# Side-chain swaps in a minibinder against S-adenosylmethionine decarboxylase

The starting design is an 85-residue helical minibinder that lies across a β-sheet of its target, the S-adenosylmethionine decarboxylase proenzyme from Verrucomicrobiota. All structures and effects described here come from computational prediction, and real binding may differ.

Target sequence: MKTLGYHTLIELCGCDPERLKRVRDVRRWMLEAARLANGTVVRAVFHGFSPWGVSGVVVIAESHLTIHTWPEHGYAAVDVFSCSARLKQAAVREYLRAALGARRVTSLRLRRGPTDDAGPVRVPGPGSPKKPRRGTPRG

Starting design: GESEENLKAFEKLIEAYKALVKEAEKKYKDDKRVTQQIAFQGIFALLEYADPLKVVDFIEEQFKKKDKLTPDEFFDEARKFLKSQ

Predicted starting complex, target first:
């Protein structure tokens, strides 16, 4: 069984609330994050909630990125789903950390698909190769 | 994956989002934006079960309805969308 894709959940905490409010700003940063990750944007849709808060999705050729912001909590949830390991997900994480002014960033990577090893994947440190197949305890 | 398996998995996920909406209603009872935003997070999960371009078109249409539908009605629309795929 092969993994159909990787889902990386990125929690951006302690963000600058003002950077989380406006659709124009969040859209611009999400599009740039996609470009930096070596993605070619196919479609993007963003929505601003009243009085604030942004939800959006960027579709790229082999992947998509989503964001939901809660300015009142200084918090943004970013999802990165990729059918390819070649998408530079670390570039998304680091760029958005700086763009949103996050004080803390955590992430969790999940394997997705009809496979016994679907579920959480420990994020490896630099220079630590991992076998592609893994068991699925969460946490 | 198989269409019926996708629908079953999506239904299970929607049950979890419905529970989150109920908890948010208790905690943020005068702020309907919070429950609406949680519903849209649940709808965004369709990106894992169907063609992303078709899902984005569906999501864009739901954004036009944001003040007219309840979270449960948005989840019903998402279920109908997935069944039609």
């Amino acid at each position: 069984m092969k993994t159909l894709g990787y889902h990386t959940l990125i929690e951006l905490c302690g963000c600058d609330p003002e950077r989380l409010k406006r659709v124009r700003d969040v859209r611009r940063w999400m599009l740039e994050a996609a470009r930096l990750a070596n993605g070619t944007v196919v479609r993007a849709v963003f929505h601003g909630f009243s009085p604030w808060g942004v939800s959006g999705v960027v579709v790229i050729a082999e992947s998509h990125l989503t964001i939901h912001t809660w300015p009142e909590h200084g918090y943004a949830a970013v999802d990165v789903f990729s059918c390819s390991a070649r998408l530079k997900q670390a570039a998304v994480r680091e760029y958005l950390r700086a763009a949103l002014g996050a004080r803390r960033v955590t992430s969790l990577r999940l394997r997705r698909g009809p496979t016994d090893d679907a579920g959480p994947v420990r994020v490896p440190g630099p220079g630590s190769p991992k076998k592609p197949r893994r068991g699925t305890p969460r946490g | 994956g198989e269409s019926e398996e996708n629908l079953k998995a999506f239904e299970k996920l929607i049950e979890a989002y419905k529970a989150l909406v109920k908890e948010a209603e208790k905690k943020y009872k005068d702020d309907k934006r919070v429950t609406q935003q949680i519903a849209f997070q649940g709808i965004f999960a369709l990106l894992e079960y169907a063609d992303p371009l078709k899902v984005v078109d569906f999501i864009e249409e739901q954004f036009k309805k944001k003040d007219k539908l309840t979270p449960d009605e948005f989840f019903d629309e998402a279920r109908k969308f997935l069944k039609s795929q």

The binder's second helix runs from the target's Phe49 and Trp70 across His68 to Val57. Its third helix covers the target's Val42, Val45 and Val59 and forms salt bridges with Arg43. Each mutant is made from the running best, initially this design, and is compared with it. Swaps always refer to binder positions.

## V56E

The binder's Val56, in the third helix, rests against the target's Arg43, Val45 and Val57. Glutamate here is predicted to be very harmful, and the model no longer places the binder with confidence. Burying a charge among valines probably costs more than the nearby arginine can repay.

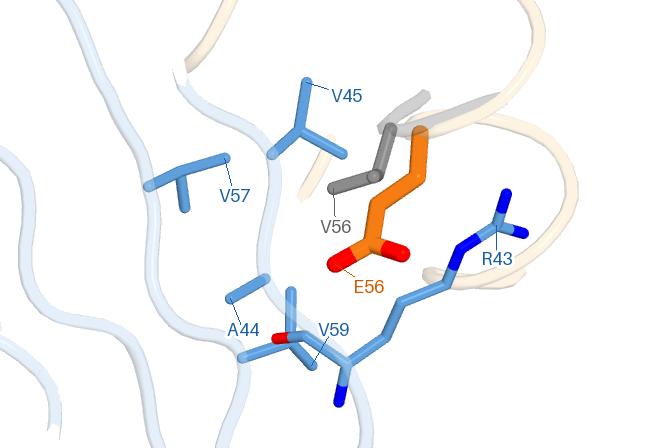
V56E near the target's Arg43, Val45 and Val57, with the old side chain gray, the new one orange and target residues blue. Here and below, any dashes link polar atoms that lie close in one sampled model; the text follows the consensus of the predictions, so the two can differ.

## L13I

Leu13, in the binder's first helix, has no consistent contact with the target. Its isomer isoleucine is predicted to strengthen binding, and the mutant becomes the running best. Ile13 meets the target's Val121, while the binder's Tyr17 reaches Pro124. The altered branching may help this helix accommodate the target's C-terminal tail.

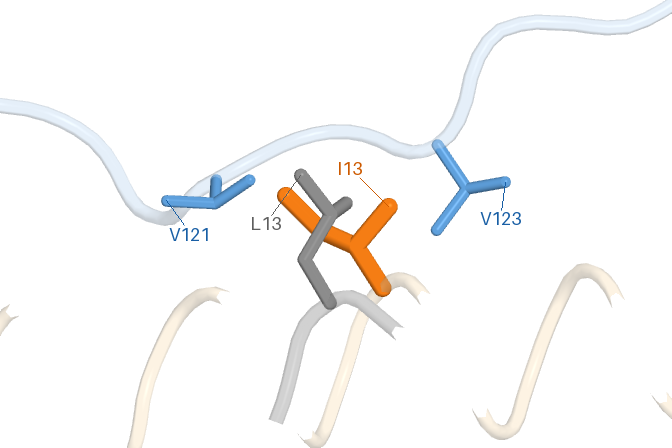
L13I with the target's Val121 and Val123.

## Q41M/L53I

The binder's Gln41 lies on the target's His68, and its Leu53 touches Val42, Arg43 and Val59. The paired swaps are computed to be unfavorable. Met41 still meets His68, but Ile53 keeps only Val42. Leucine's shape may span this patch better, although the two swaps cannot be separated.

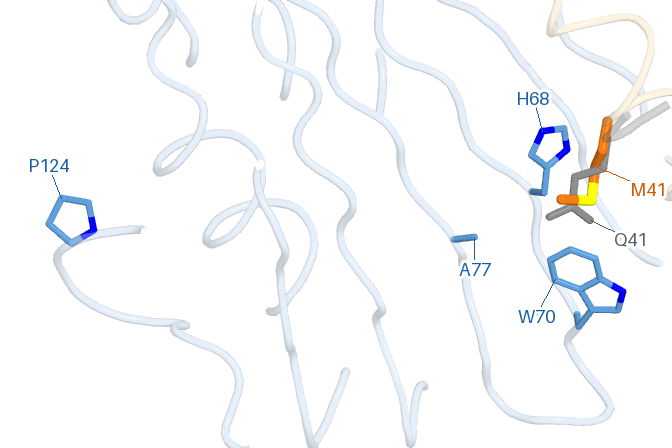
Q41M beside the target's His68 and Trp70.

## A16R/Q37E

The binder's Ala16 grazes the target's Val123, while its Gln37 sits against Phe49 and Trp70 and hydrogen-bonds to the Thr69 backbone. This mutant is predicted to bind worse. Arg16 forms a salt bridge with the target's Asp117, and Glu37 bonds to Ser55 and His68, but the binder shifts and the Thr69 bond disappears. The new polar contacts may not compensate for that displacement.

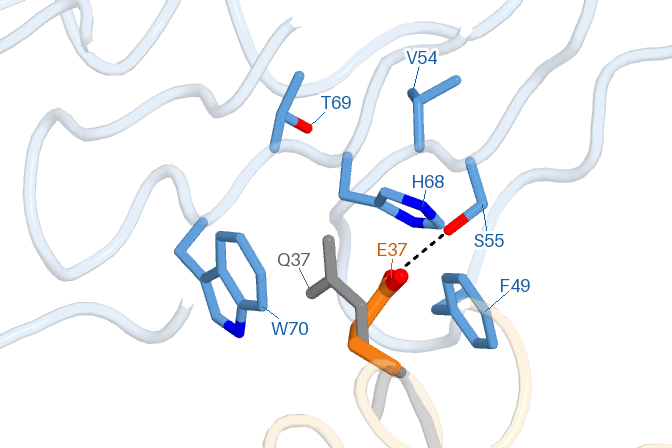
Q37E among the target's Phe49, Ser55, His68, Thr69 and Trp70, with the old binder superimposed on the new pose.

## V34T/V56A

Val34 of the binder touches the target's Trp70, and Val56 contacts Arg43, Val45 and Val57. Together the swaps are computed to be favorable, giving a new running best. Thr34 stays on Trp70, whereas Ala56 only brushes the sheet. The binder's Arg33 and Gln37 gain hydrogen bonds to the target's Trp52 and Val54 backbones, respectively. A smaller residue at 56 may let the helices settle, though threonine could equally contribute.

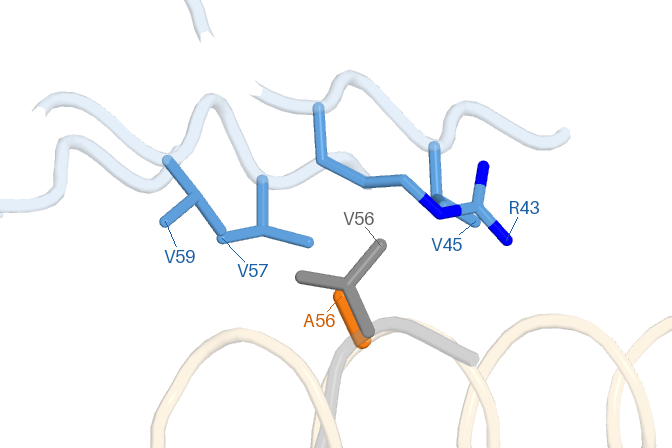
V56A over the target's Arg43, Val45, Val57 and Val59.

## F63H

Phe63, in the binder's third helix, covers the target's Val45, His47 and Ser55. Histidine is predicted to weaken binding sharply. It hydrogen-bonds to His47 but loses Val45 and Ser55, suggesting that a smaller, polar ring cannot replace broad nonpolar coverage.

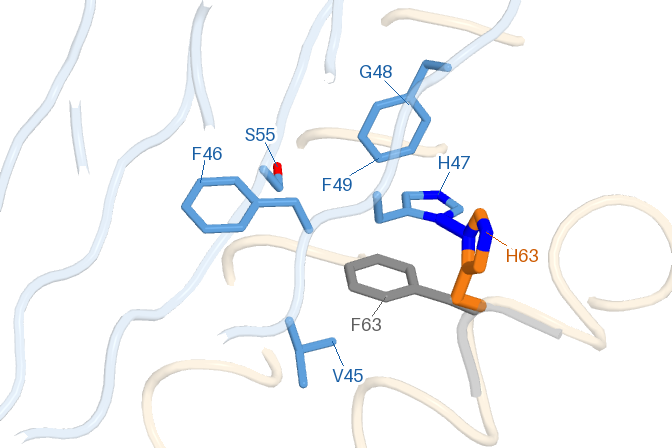
F63H near the target's Val45, His47 and Ser55.

## A16Y/Q37W

The binder's Ala16 now has no stable partner, while its Gln37 contacts the target's Phe49 and Trp70 and hydrogen-bonds to Val54, Ser55 and Thr69. With both made aromatic, the design is predicted to bind much worse. Tyr16 finds no partner either. Trp37 lies against Phe49 and Trp70 but makes none of glutamine's hydrogen bonds, a plausible source of the loss.

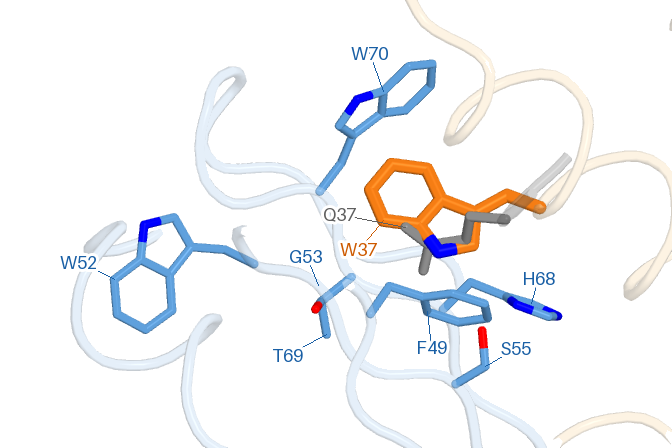
Q37W among the target's Phe49, Ser55, Thr69 and Trp70.

## F63M

The binder's Phe63, lying over the target's Val45, His47 and Ser55, here becomes methionine. The swap is predicted to be harmful, though less so than histidine. Met63 retains Val45 and His47 and adds Phe46, but loses Ser55. Nonpolar character seems to supply part of what this site needs, and a broad, flat ring the rest.

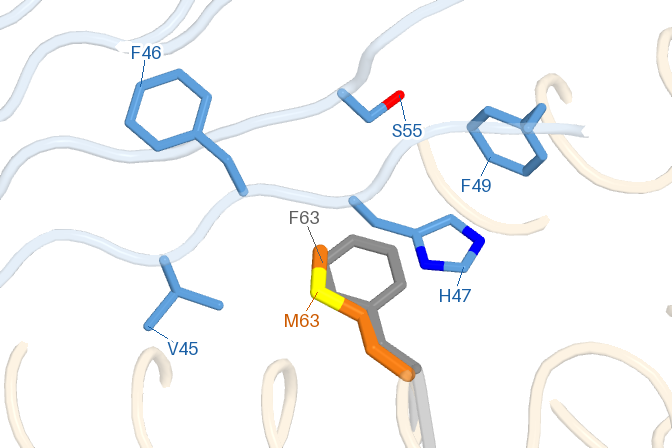
F63M with the target's Val45, Phe46, His47 and Ser55.

## A56Q

The binder's Ala56 makes only glancing contact with the target's Arg43, Val45, Val57 and Val59. Glutamine is computed to be strongly unfavorable. It presses against these residues and even hydrogen-bonds to the Arg43 and Val57 backbones. Since it is neutral, charge alone is unlikely to explain the difficulty at this position; a long, polar side chain probably fits poorly between helix and sheet.

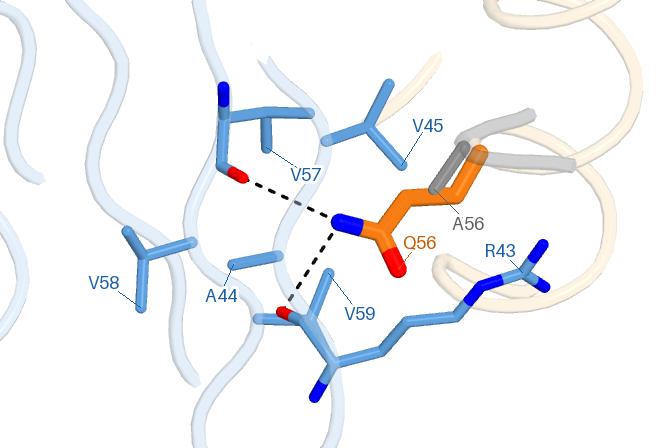
A56Q against the target's Arg43, Val45, Val57 and Val59.

## T34I/E48M

The binder's Thr34 rests on the target's Trp70, and its Glu48 forms a salt bridge with Arg112. The double swap is predicted to weaken binding greatly. Met48 trades that bridge for packing against His7, Phe81 and Arg112. Ile34 leaves Trp70, as does the binder's Arg33, so the extra bulk may disturb this end of the helix. Either swap could be responsible.

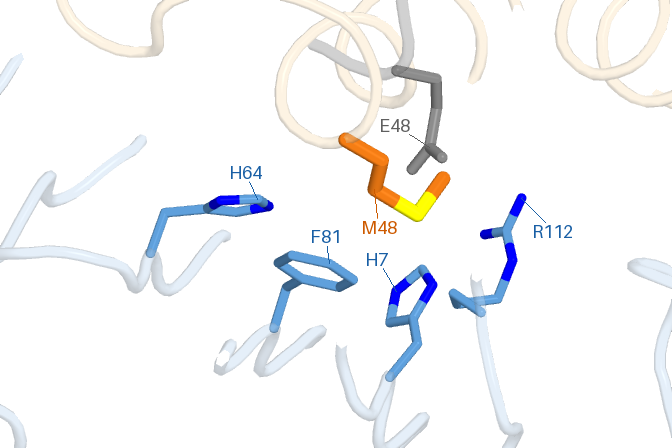
E48M near the target's His7, Phe81 and Arg112.

## A56L/E60G

Ala56 of the binder skims the target's valine patch, and Glu60 pairs with the target's Arg43 while touching Val45. Much worse binding is predicted for this mutant. Leu56 contacts the patch more fully, but the binder's Leu53 loses Val59, which hints at crowding. Gly60 removes a salt bridge and may also destabilize the helix, so leucine's share is uncertain.

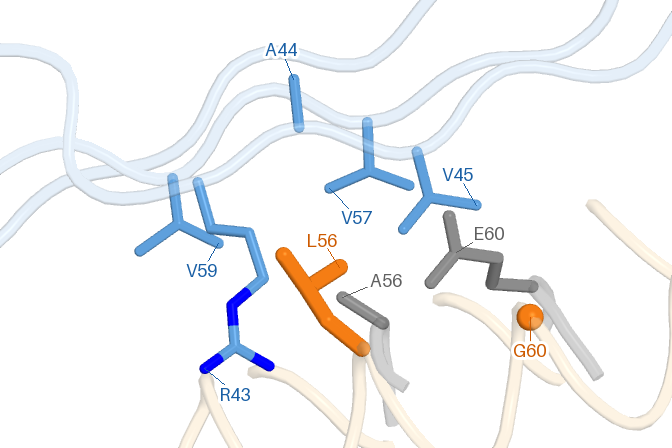
A56L/E60G opposite the target's Arg43, Val45, Val57 and Val59.

## Y28F

Tyr28, in a binder loop, makes marginal contact with the target's His73. Removing its hydroxyl is predicted to be harmless but no help, and the running best stands. Phe28 has no lasting target contact, consistent with a peripheral position. The binder's Arg33 and Thr34 also lose Trp70, so that loss need not be costly on its own.

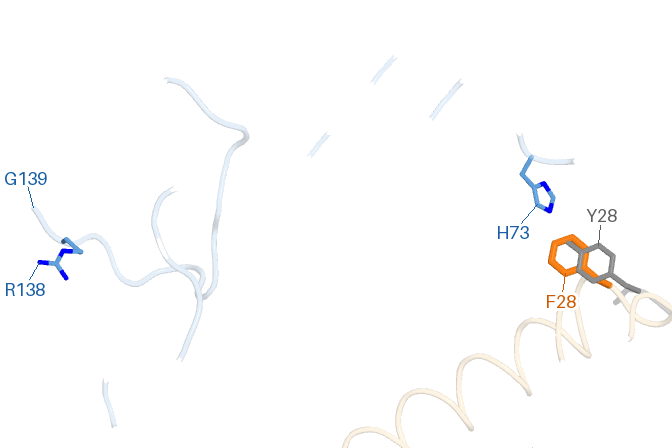
Y28F near the target's His73.

## L20K/Q41E

The binder's Leu20 brushes Arg133 and Thr136 in the target's tail, while its Gln41 lies on His68 and hydrogen-bonds to the Gly135 backbone. The combination is predicted to be helpful and is carried forward as the running best. Lys20 has no regular partner. Glu41 keeps His68 and adds packing and a hydrogen bond with Trp70, although the binder's Gln37 gives up its bonds to Val54 and Ser55. A carboxylate is a good acceptor for the indole NH, which may explain the gain, but lysine's contribution is unresolved.

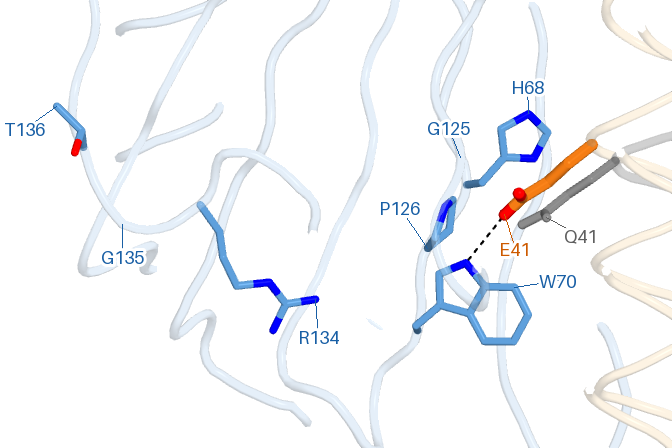
Q41E with the target's His68, Trp70 and Gly135.

## E5K/E48R

The binder's Glu5 makes no persistent target contact, and its Glu48 now lies against the target's Phe81. Reversing both charges is computed to be essentially neutral, and the swaps are not kept. Lys5 remains unpaired, and Arg48 just grazes the target's Arg112. A negative charge at 48 therefore seems dispensable in this design.

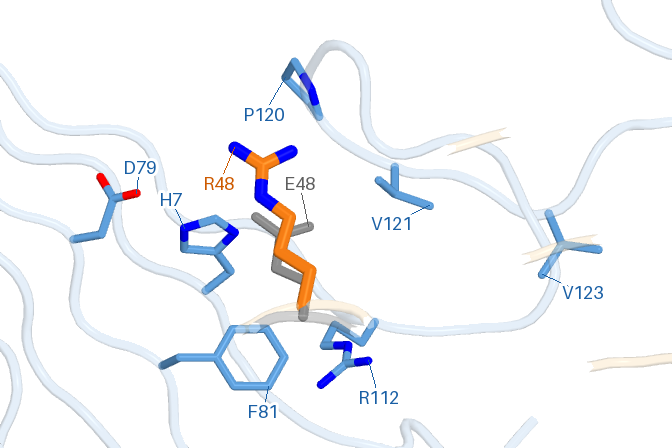
E48R near the target's Phe81 and Arg112.

## A16E/T34I

Ala16 of the binder lacks a steady partner, and Thr34 sits on the target's Trp70. These swaps are predicted to be severely harmful. Glu16 gains no contact, the binder shifts, and Ile34 again leaves Trp70, while the binder's Glu41 loses its hydrogen bond to that ring. The repetition casts suspicion on isoleucine, but it never appears alone, and every mutant that replaces Ala16 also fares poorly.

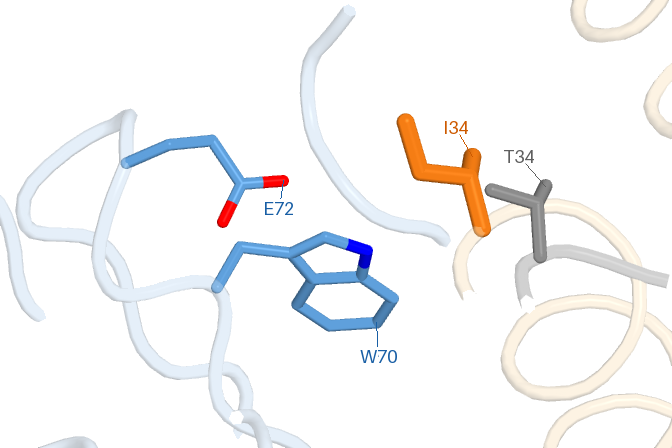
T34I beside the target's Trp70 and Glu72.

## K20W/F40N

The binder's Lys20 has no consistent target contact, whereas its Phe40 lies against the target's Phe49. This mutant is predicted to bind far worse. Trp20 reaches the target's Pro124 and Asn40 still touches Phe49, but the pose moves and the binder's Lys66 loses His47. An amide is probably a poor substitute in an aromatic pair, though tryptophan may also pull the binder out of place.

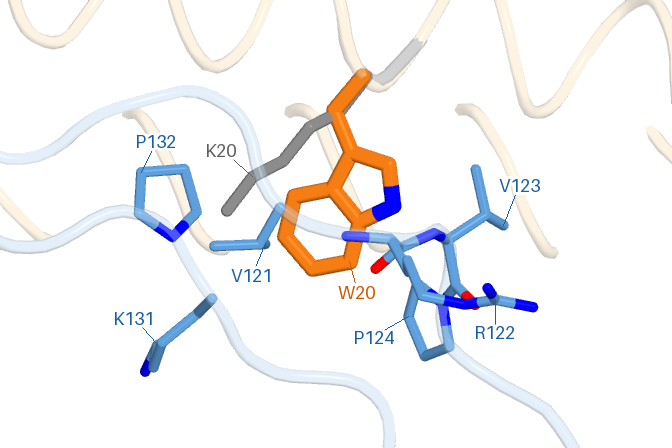
K20W near the target's Val123 and Pro124, with the old binder superimposed on the new pose.

## The final design

The best design overall carries L13I/L20K/V34T/Q41E/V56A. It is predicted to bind far better than the starting design, and its interface is modelled with confidence.

Final design: GESEENLKAFEKIIEAYKAKVKEAEKKYKDDKRTTQQIAFEGIFALLEYADPLKVADFIEEQFKKKDKLTPDEFFDEARKFLKSQ

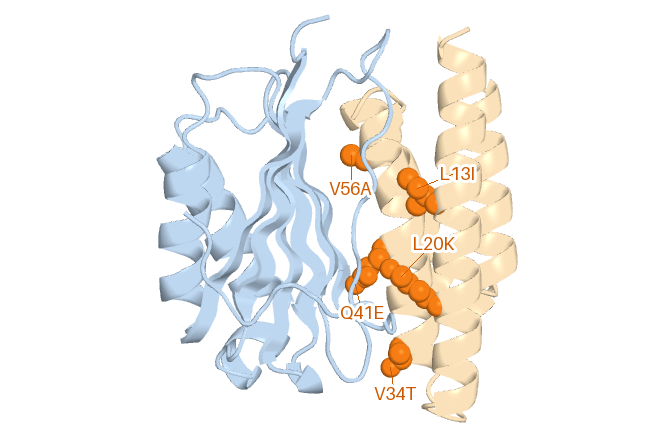
The final complex, with the target pale blue, the binder pale orange and side chains that differ from the start shown as orange spheres.

## What this target wants from a binder

The predictions favor nonpolar coverage of the target's sheet, with well-placed polar groups around it. Phenylalanine is the preferred residue tried at binder position 63, over the target's Val45, His47 and Ser55. The favored design also keeps the binder's Phe40 on Phe49 and Leu53 on Val42 and Val59. The binder's Phe44, Leu47 and Pro52 complete this surface, although their importance is untested.

Around the target's Trp70, the predictions favor compact threonine at binder position 34, glutamine at 37 to bond with the Thr69 backbone, and glutamate at 41 to bond with Trp70 itself, though all this evidence comes from paired swaps. At the edges, the binder's Arg33 pairs with the target's Glu72, and its Asp57 and Glu60 with Arg43. In the first helix, isoleucine is favored over leucine at 13 and alanine is best retained at 16, while positions 5, 28 and 48 tolerate some change.

Binder position 56 appears to need a small nonpolar side chain, alanine or valine. The predictions argue against long or polar residues there, against replacing the phenyl ring at 63 and, less certainly, against added bulk at 34 or 37. Extra contacts alone are a poor guide, since several mutants gain them and are still predicted to bind worse.